Nanobody mutations against 4a-hydroxytetrahydrobiopterin dehydratase

Target, 4a-hydroxytetrahydrobiopterin dehydratase: MYVALIAQWQRRILVDTALRRMSSCTLGTPRRDVSREARCVPCEGIGSALSAEQVAELVATKTPQWTTTPDTKRLHRTWVRPNFKDAMEFLNRIADVAEKEGHHPDLHLTNWNRVRVELWTHALGGLTENDFILAMKVDEIAEQGQK

Starting nanobody, numbered sequentially along the chain: QVQLVESGGGLVQAGDSLRLSCAASGRTSYPAYTGWFRQALGKEREFVAVITWLLGSTYYTDSVKGRFTISRDNAKNTVYLQMNSLKPEDTAVYYCARAEYARESDYAREDGYDYWGQGTQVTVSS

Here is the predicted structure of the unmutated complex.
Amino acid sequence: MYVALIAQWQRRILVDTALRRMSSCTLGTPRRDVSREARCVPCEGIGSALSAEQVAELVATKTPQWTTTPDTKRLHRTWVRPNFKDAMEFLNRIADVAEKEGHHPDLHLTNWNRVRVELWTHALGGLTENDFILAMKVDEIAEQGQK
Amino acid sequence: QVQLVESGGGLVQAGDSLRLSCAASGRTSYPAYTGWFRQALGKEREFVAVITWLLGSTYYTDSVKGRFTISRDNAKNTVYLQMNSLKPEDTAVYYCARAEYARESDYAREDGYDYWGQGTQVTVSS
Repeated sequence: MYVALIAQWQRRILVDTALRRMSSCTLGTPRRDVSREARCVPCEGIGSALSAEQVAELVATKTPQWTTTPDTKRLHRTWVRPNFKDAMEFLNRIADVAEKEGHHPDLHLTNWNRVRVELWTHALGGLTENDFILAMKVDEIAEQGQK
Repeated sequence: QVQLVESGGGLVQAGDSLRLSCAASGRTSYPAYTGWFRQALGKEREFVAVITWLLGSTYYTDSVKGRFTISRDNAKNTVYLQMNSLKPEDTAVYYCARAEYARESDYAREDGYDYWGQGTQVTVSS
């Protein structure tokens, strides 16, 4: 879980700082209707929650092997690895990247070689840009020849 | 590693426009965001603008809002800063910086970035 997900220095946290902003196309307080209609530069946090439409597009274009939950608030993928040691190494590589990202997935190793990774941003109750970046990096790790 | 090269700086008059480019070369990955900073003579380096790689979300420091626009071309691995209505106080060395990781979204802080360009001078005369 991202520790203070809502921004240290940039936002009083996405929820929102951005009190009163420019309207339509400039950044304002993110929790407002304005943020849904137009991207406002100062209001838009990198960690903002994504709409179901944005999620669907990102899955289709960036993470097509990942599945969303029906409520579009979580993203997951499962692999069957060659053996238990390889599954553990795979998980450790994911852990290394997650620590650098400051964003931590739910990880499941069951049946000795089945790995399920689930991503969501707990503080926002949904998916963010960071979830998809991490999913793409997990896919890279899965495709590397590290065994 | 990744190398960043800025270009497009120069000497212009107040009211003019310039477009800076930041081209990344070398090993590439999924970066989190690319930002522009600037440092005027005798001042600390300050944040100007940032764009995220995935969705192209942008943020600007207040003094440039409405005048500067950051954009990206992921196919060319290049980020641009369009600077319109330039003022003498915009005179600075402009640096691009790239973050490989989101790092709690510390994009306005220098320590949120992994790679830095060498800088390009922008001078705005009155």

All structures and binding outcomes here were computational predictions, not assay results.

1. p.Ser57Arg with p.Asp111Ser yielded a binder predicted to grip the target more firmly than the starting design. In CDR2, Ser57 had only grazed target Glu129. Arginine's long, positive side chain formed a salt bridge with it, packed against target Ile46 and hydrogen-bonded to target Ser48. This probably explained the gain, since CDR3 position 111 made no steady contact either way. Both mutations entered the baseline.

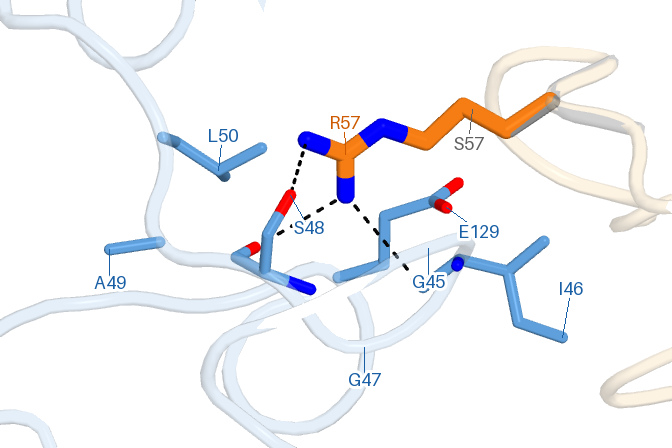
p.Ser57Arg near target Ile46, Ser48 and Glu129, with the old side chain gray, the new one orange and target residues blue. Each close-up shows one of several predicted models, with close polar atoms joined by dashes; the text counts only contacts that most of the models share.

2. The substitutions p.Leu54Tyr, p.Leu55Ile and p.Tyr101Leu greatly weakened predicted binding, leaving no reliable pose. Both CDR2 leucines had rested against target Leu58 and Glu129, and CDR3 Tyr101 against target Lys100 and Glu101. The replacements were still largely hydrophobic, so shape may have mattered. The baseline stood.

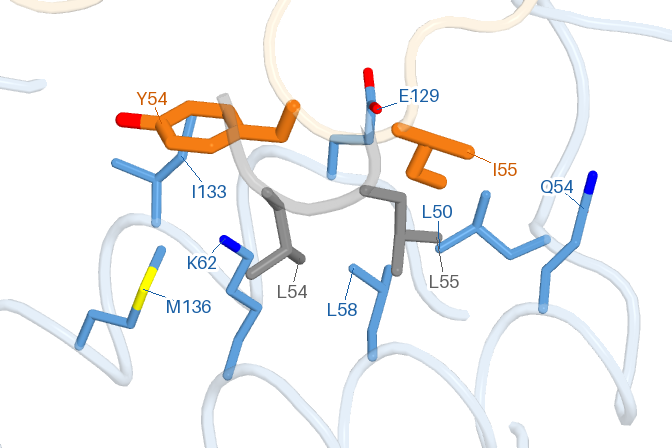
p.Leu54Tyr and p.Leu55Ile beside target Leu58, Lys62 and Glu129.

3. For p.Arg57Lys, p.Tyr113Arg and p.Tyr115Lys, predicted affinity was severely compromised, and no dependable pose emerged. Lysine kept the charge but lacked the guanidinium group that could help Arg57 bond to both Ser48 and Glu129 of the target. Neither CDR3 tyrosine had steady target contacts, though replacing them might have unsettled the loop. All three were dropped.

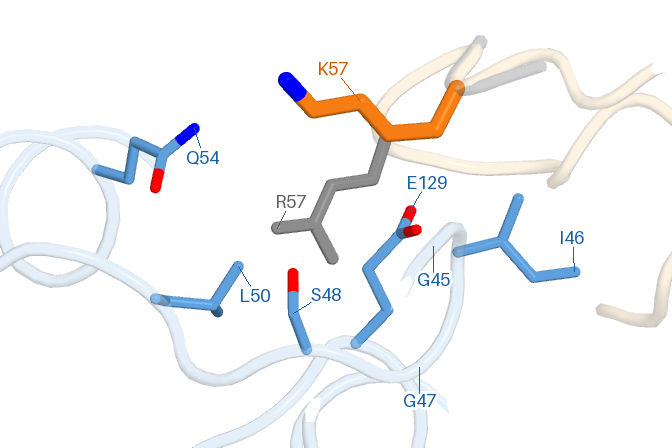
p.Arg57Lys laid onto the earlier pose, near target Ile46, Ser48 and Glu129.

4. When p.Thr52Asn and p.Ala102Thr were introduced, predicted binding declined. In CDR2, Asn52 kept threonine's hydrogen bond to target Glu129 but lost the packing against it. In CDR3, Thr102 added hydrogen bonds to target Glu101 and reached target Ile133, which binder Trp53 stopped touching as the pose shifted. The extra bonds evidently did not compensate, and neither mutation was kept.

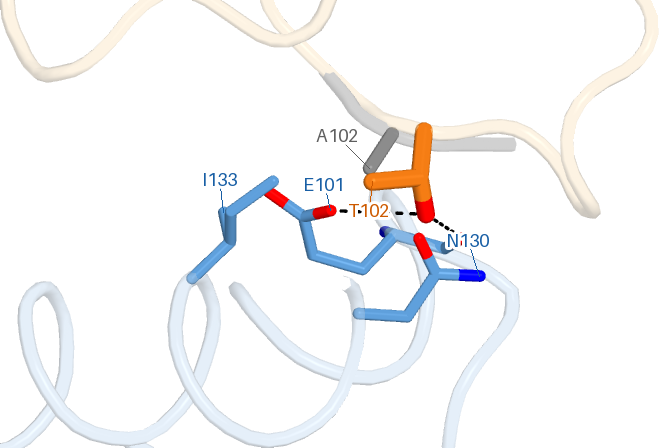
p.Ala102Thr among target Glu101, Asn130 and Ile133.

5. p.Leu55Lys, p.Glu104Ile and p.Ser111Val gave a candidate expected to hold the target far less firmly, with no credible pose. The two CDR3 positions had made little or no contact. The likelier problem was putting a charge where binder Leu55 had packed against hydrophobic target Leu58. The baseline was unchanged.

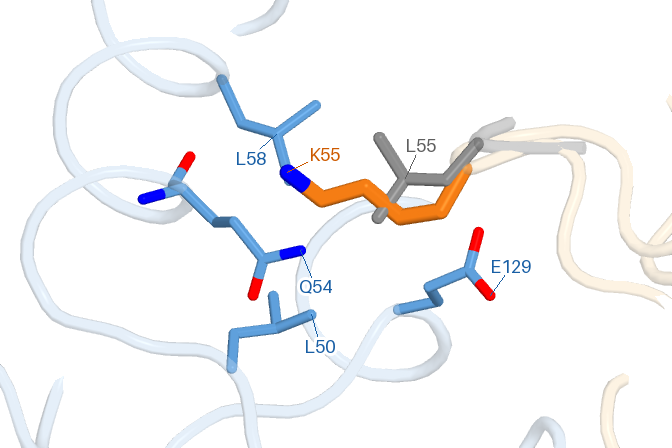
p.Leu55Lys laid onto the earlier pose, near target Leu50, Leu58 and Glu129.

6. The CDR3 pair p.Glu104Gln and p.Tyr113Val weakened modelled binding. Position 104 only brushed the target around Gly102 with either side chain, and position 113 had no steady contact. Binder Tyr30 even gained a hydrogen bond to target Glu140, so the contacts did not explain the decline. The pair was discarded.

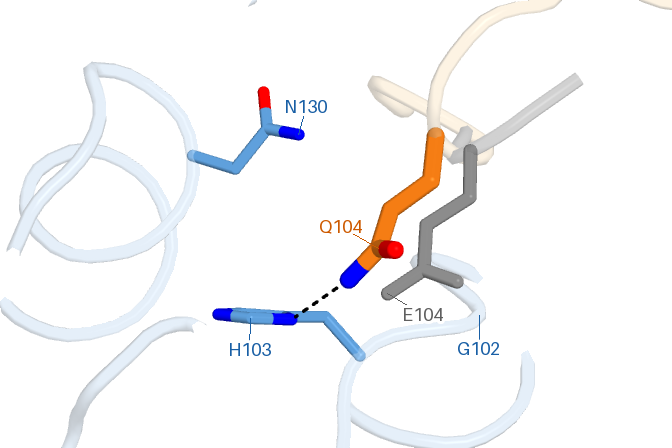
p.Glu104Gln near target Gly102, His103 and Asn130.

7. With p.Tyr59Leu, p.Ala99Lys and p.Tyr107Phe, predicted affinity improved. CDR2 position 59 still skimmed target Ile46, and CDR3 Lys99 had no steady partner. Phe107 packed on Ile46 as tyrosine had, a hydrophobic contact needing no hydroxyl. As the pose shifted, binder Tyr30 bonded to target Glu140 and binder Leu54 regained target Ile133, while other contacts lapsed. No single mutation could be credited, and all three were carried forward.

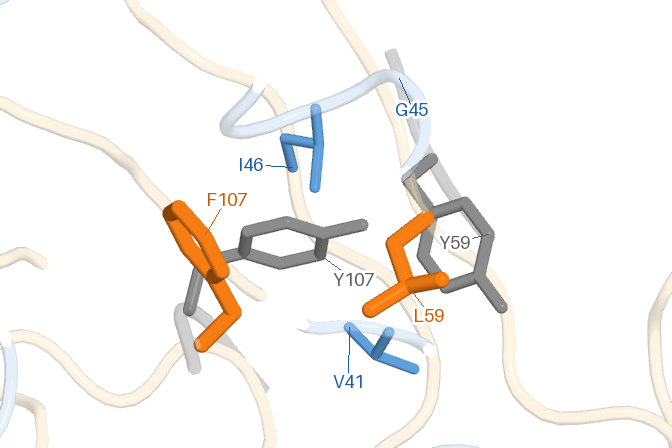
p.Tyr59Leu and p.Tyr107Phe near target Val41, Gly45 and Ile46.

8. Once p.Asp106Met and p.Arg109Ser were added, computed binding declined. Neither CDR3 position touched the target steadily before or after. Binder Arg103 lost its packing on target Glu101, but other contacts formed, so the cause was unclear. Both were set aside.

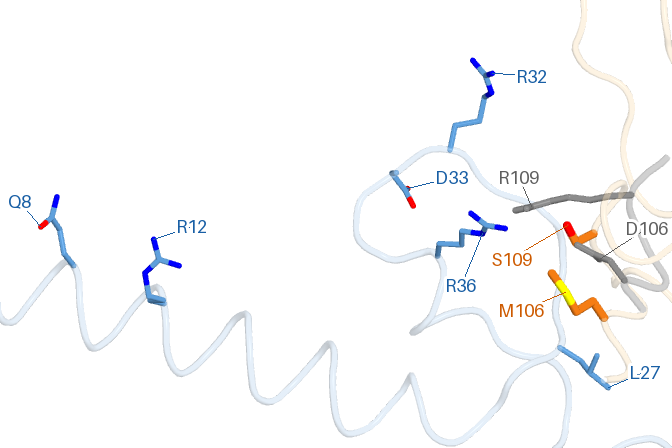
p.Asp106Met and p.Arg109Ser with target Arg12, Arg32 and Arg36.

9. p.Thr34Met, p.Ser105Asp and p.Ala108Glu yielded a binder predicted to grip more firmly. In CDR3, Asp105 hydrogen-bonded to target Asn130, whose amide suited a carboxylate partner; serine had made no steady contact. Glu108 only grazed target Arg32, and CDR1 Met34 had no steady partner. In the shifted pose, binder Lys99 also bonded to Asn130, and binder Leu54 reached target Met136. The new Asn130 bonds plausibly helped, and all three mutations joined the baseline.

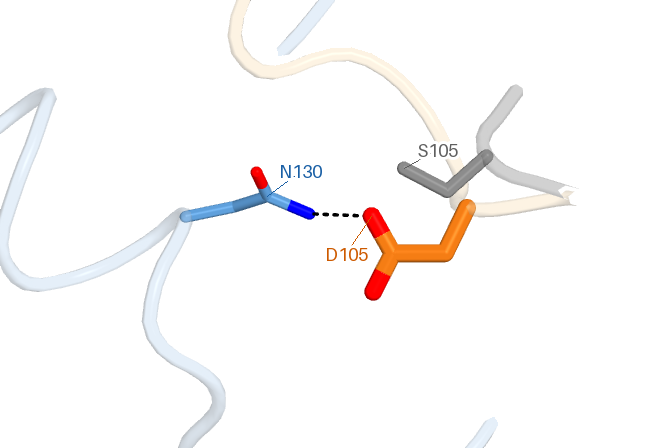
p.Ser105Asp beside target Asn130.

10. The CDR3 mutations p.Lys99Tyr, p.Ala102Leu and p.Asp105Glu sharply weakened predicted binding. Tyr99 and the longer Glu105 both lost their predecessors' hydrogen bonds to target Asn130. Leu102 added a backbone bond to Asn130 and packing on target Ile133 and Leu134, which apparently could not replace those polar side-chain contacts. None was retained.

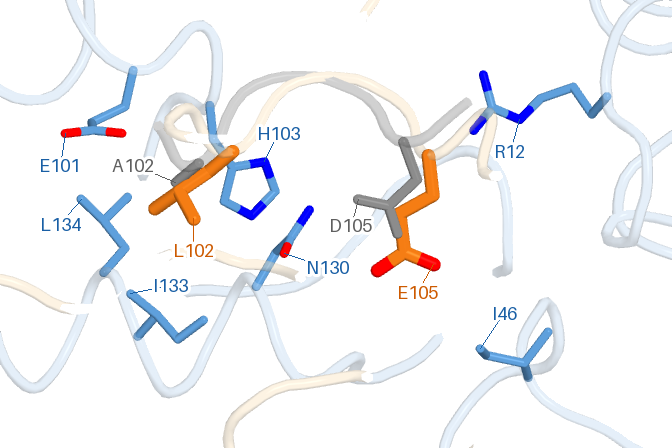
p.Ala102Leu and p.Asp105Glu near target Glu101, Asn130, Ile133 and Leu134.

11. For p.Tyr30Phe, p.Ala32Phe and p.Arg57Pro, expected affinity was badly compromised, with no trustworthy pose. In CDR1, Phe30 lacked the hydroxyl for bonding to target Glu140, and Phe32 added bulk near target Asn130 and Ile133. Proline could not supply Arg57's salt bridge to target Glu129 or its bonds to the backbone of target Gly45 and Ile46. Any of these could have hurt, and the baseline stood.

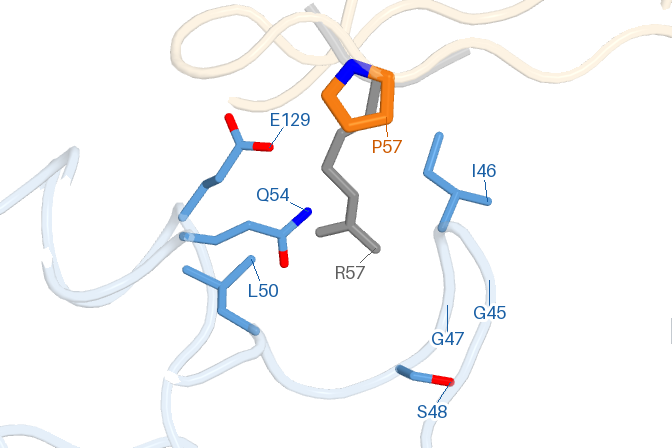
p.Arg57Pro laid onto the earlier pose, near target Gly45, Ile46 and Glu129.

12. When p.Tyr30His, p.Leu55Ser and p.Arg103Asn went in, predicted binding declined. His30 lost tyrosine's contacts with target Met136, Lys137 and Glu140. Small, polar Ser55 bonded to target Glu129 but gave up target Leu50, Gln54 and Leu58. CDR3 Asn103 kept contacts much like arginine's, so lost packing at the other two sites seemed the likelier cause. The candidate was dropped.

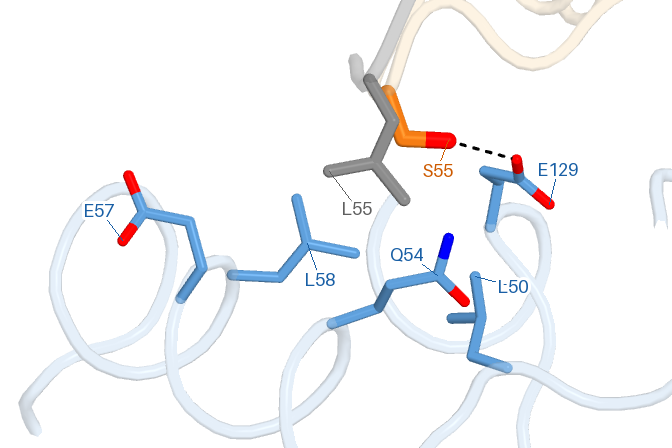
p.Leu55Ser near target Leu50, Gln54, Leu58 and Glu129.

13. p.Thr52Val, p.Tyr101Leu and p.Phe107Tyr produced a candidate predicted to grip far less firmly, and its pose could not be established. Valine matched threonine's shape but lacked the hydroxyl for bonding to target Glu129. Leu101 again removed the ring lying against target Lys100 and Glu101. Tyr107 had packed on target Ile46 in earlier baselines, making it the weakest suspect. None was kept.

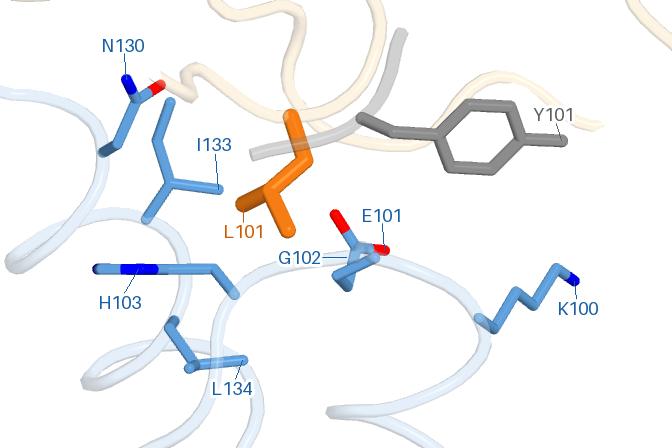
p.Tyr101Leu laid onto the earlier pose, near target Lys100 and Glu101.

14. The CDR3 substitutions p.Tyr101Arg and p.Phe107Pro weakened computed binding. Arg101 stayed against target Glu101 but lost target Lys100, whose positive charge may have repelled it. Pro107 scarcely reached target Ile46, and binder Leu59 lost its packing there too. Both aromatic rings seemed useful, though they were not tested separately, and both stayed.

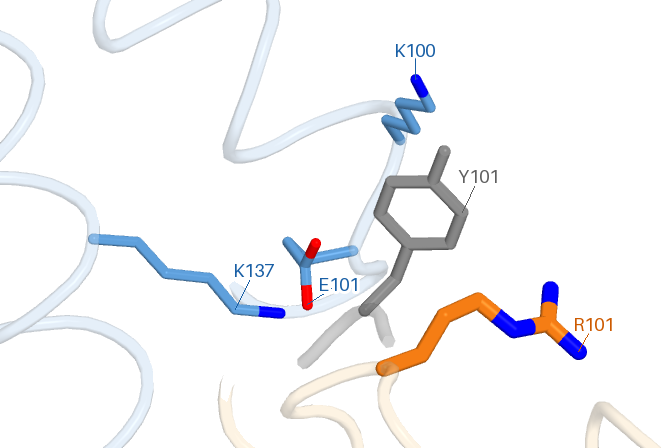
p.Tyr101Arg beside target Lys100, Glu101 and Lys137.

15. With p.Pro31Trp, p.Leu54Asn and p.Phe107His, predicted affinity was heavily compromised. The binder took a different pose, in which bulky CDR1 Trp31 covered target Leu58, Ile133 and Met136, previously held by binder Leu54. Polar Asn54 merely brushed target Glu129, while His107 still packed on target Ile46. Covering that hydrophobic patch from another loop was apparently no substitute, so the baseline remained.

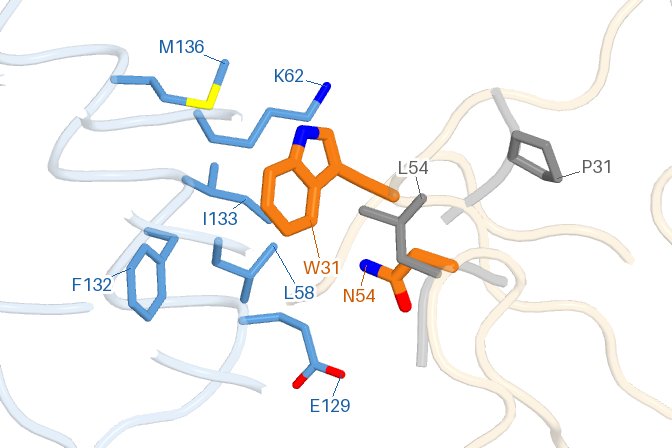
p.Pro31Trp and p.Leu54Asn near target Leu58, Glu129, Ile133 and Met136.

16. When p.Leu55Asn and p.Leu59Pro were introduced into CDR2, modelled binding fell steeply and no reliable pose was found. Asparagine put a polar amide where leucine had packed on target Leu50 and Leu58. Proline replaced a leucine resting on target Ile46 and may also have distorted the binder's strand. Both were discarded.

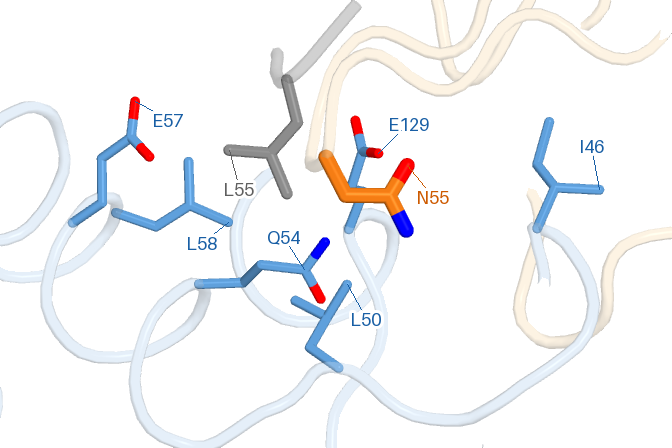
p.Leu55Asn laid onto the earlier pose, near target Leu50, Gln54 and Leu58.

17. p.Leu55Arg, p.Lys99Ser and p.Arg103Phe yielded a binder expected to grip much less firmly, without a credible pose. Arg55 brought charge to the patch at target Leu50 and Leu58, and Ser99 was probably too short to reach target Asn130. Arg103 had bonded to target Glu101 and Asn130 through its backbone, so phenylalanine's effect was harder to judge. None was carried forward.

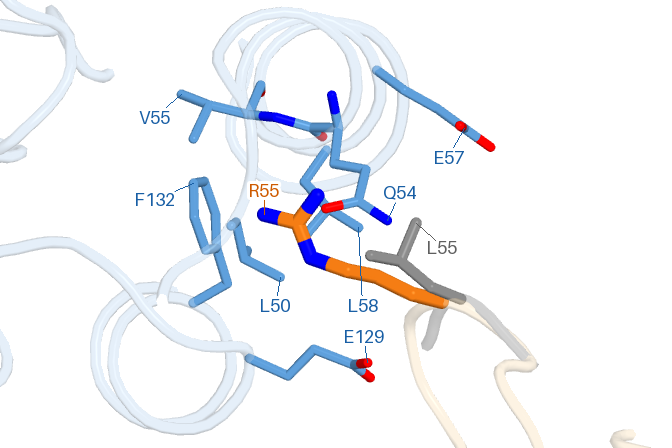
p.Leu55Arg laid onto the earlier pose, near target Leu50, Leu58 and Glu129.

Candidate 9 was the best overall, with a confidently modelled interface and far better predicted binding than the start. It carried p.Thr34Met, p.Ser57Arg, p.Tyr59Leu, p.Ala99Lys, p.Ser105Asp, p.Tyr107Phe, p.Ala108Glu and p.Asp111Ser.

Final sequence: QVQLVESGGGLVQAGDSLRLSCAASGRTSYPAYMGWFRQALGKEREFVAVITWLLGRTLYTDSVKGRFTISRDNAKNTVYLQMNSLKPEDTAVYYCARKEYAREDDFERESGYDYWGQGTQVTVSS

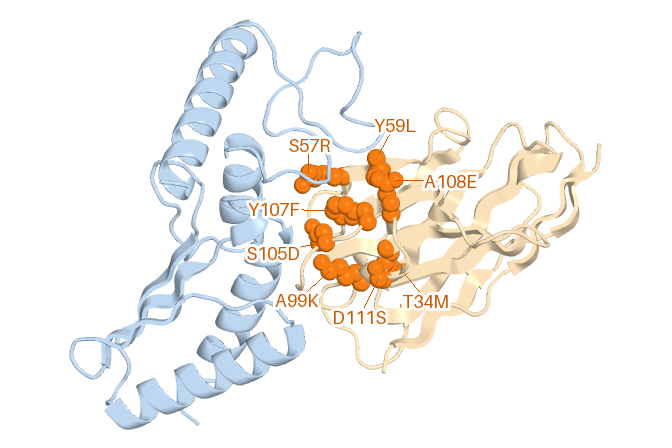
The final complex, with the target pale blue, the binder pale orange and side chains differing from the start as orange spheres.

Mutations always came in groups, so the preferences at individual positions were inferences. In CDR2, the predictions favored Thr52's hydroxyl and Arg57's guanidinium at target Glu129, with Leu54 and Leu55 covering target Leu50, Leu58, Ile133 and Met136. At target Ile46, they favored hydrophobic packing from binder Leu59 and Phe107.

In CDR3, they favored Lys99 and Asp105 as polar partners for target Asn130, a small Ala102, backbone bonds from positions 102 and 103 to target Glu101, and Tyr101 against target Lys100 and Glu101. In CDR1, they favored Tyr30, packed on target Met136 and Lys137 and bonded to target Glu140.

The predictions argued against replacing binder Leu54 or Leu55, even conservatively, against proline at positions 57, 59 or 107, and against trading the side-chain hydrogen bonds to target Asn130 for extra bulk.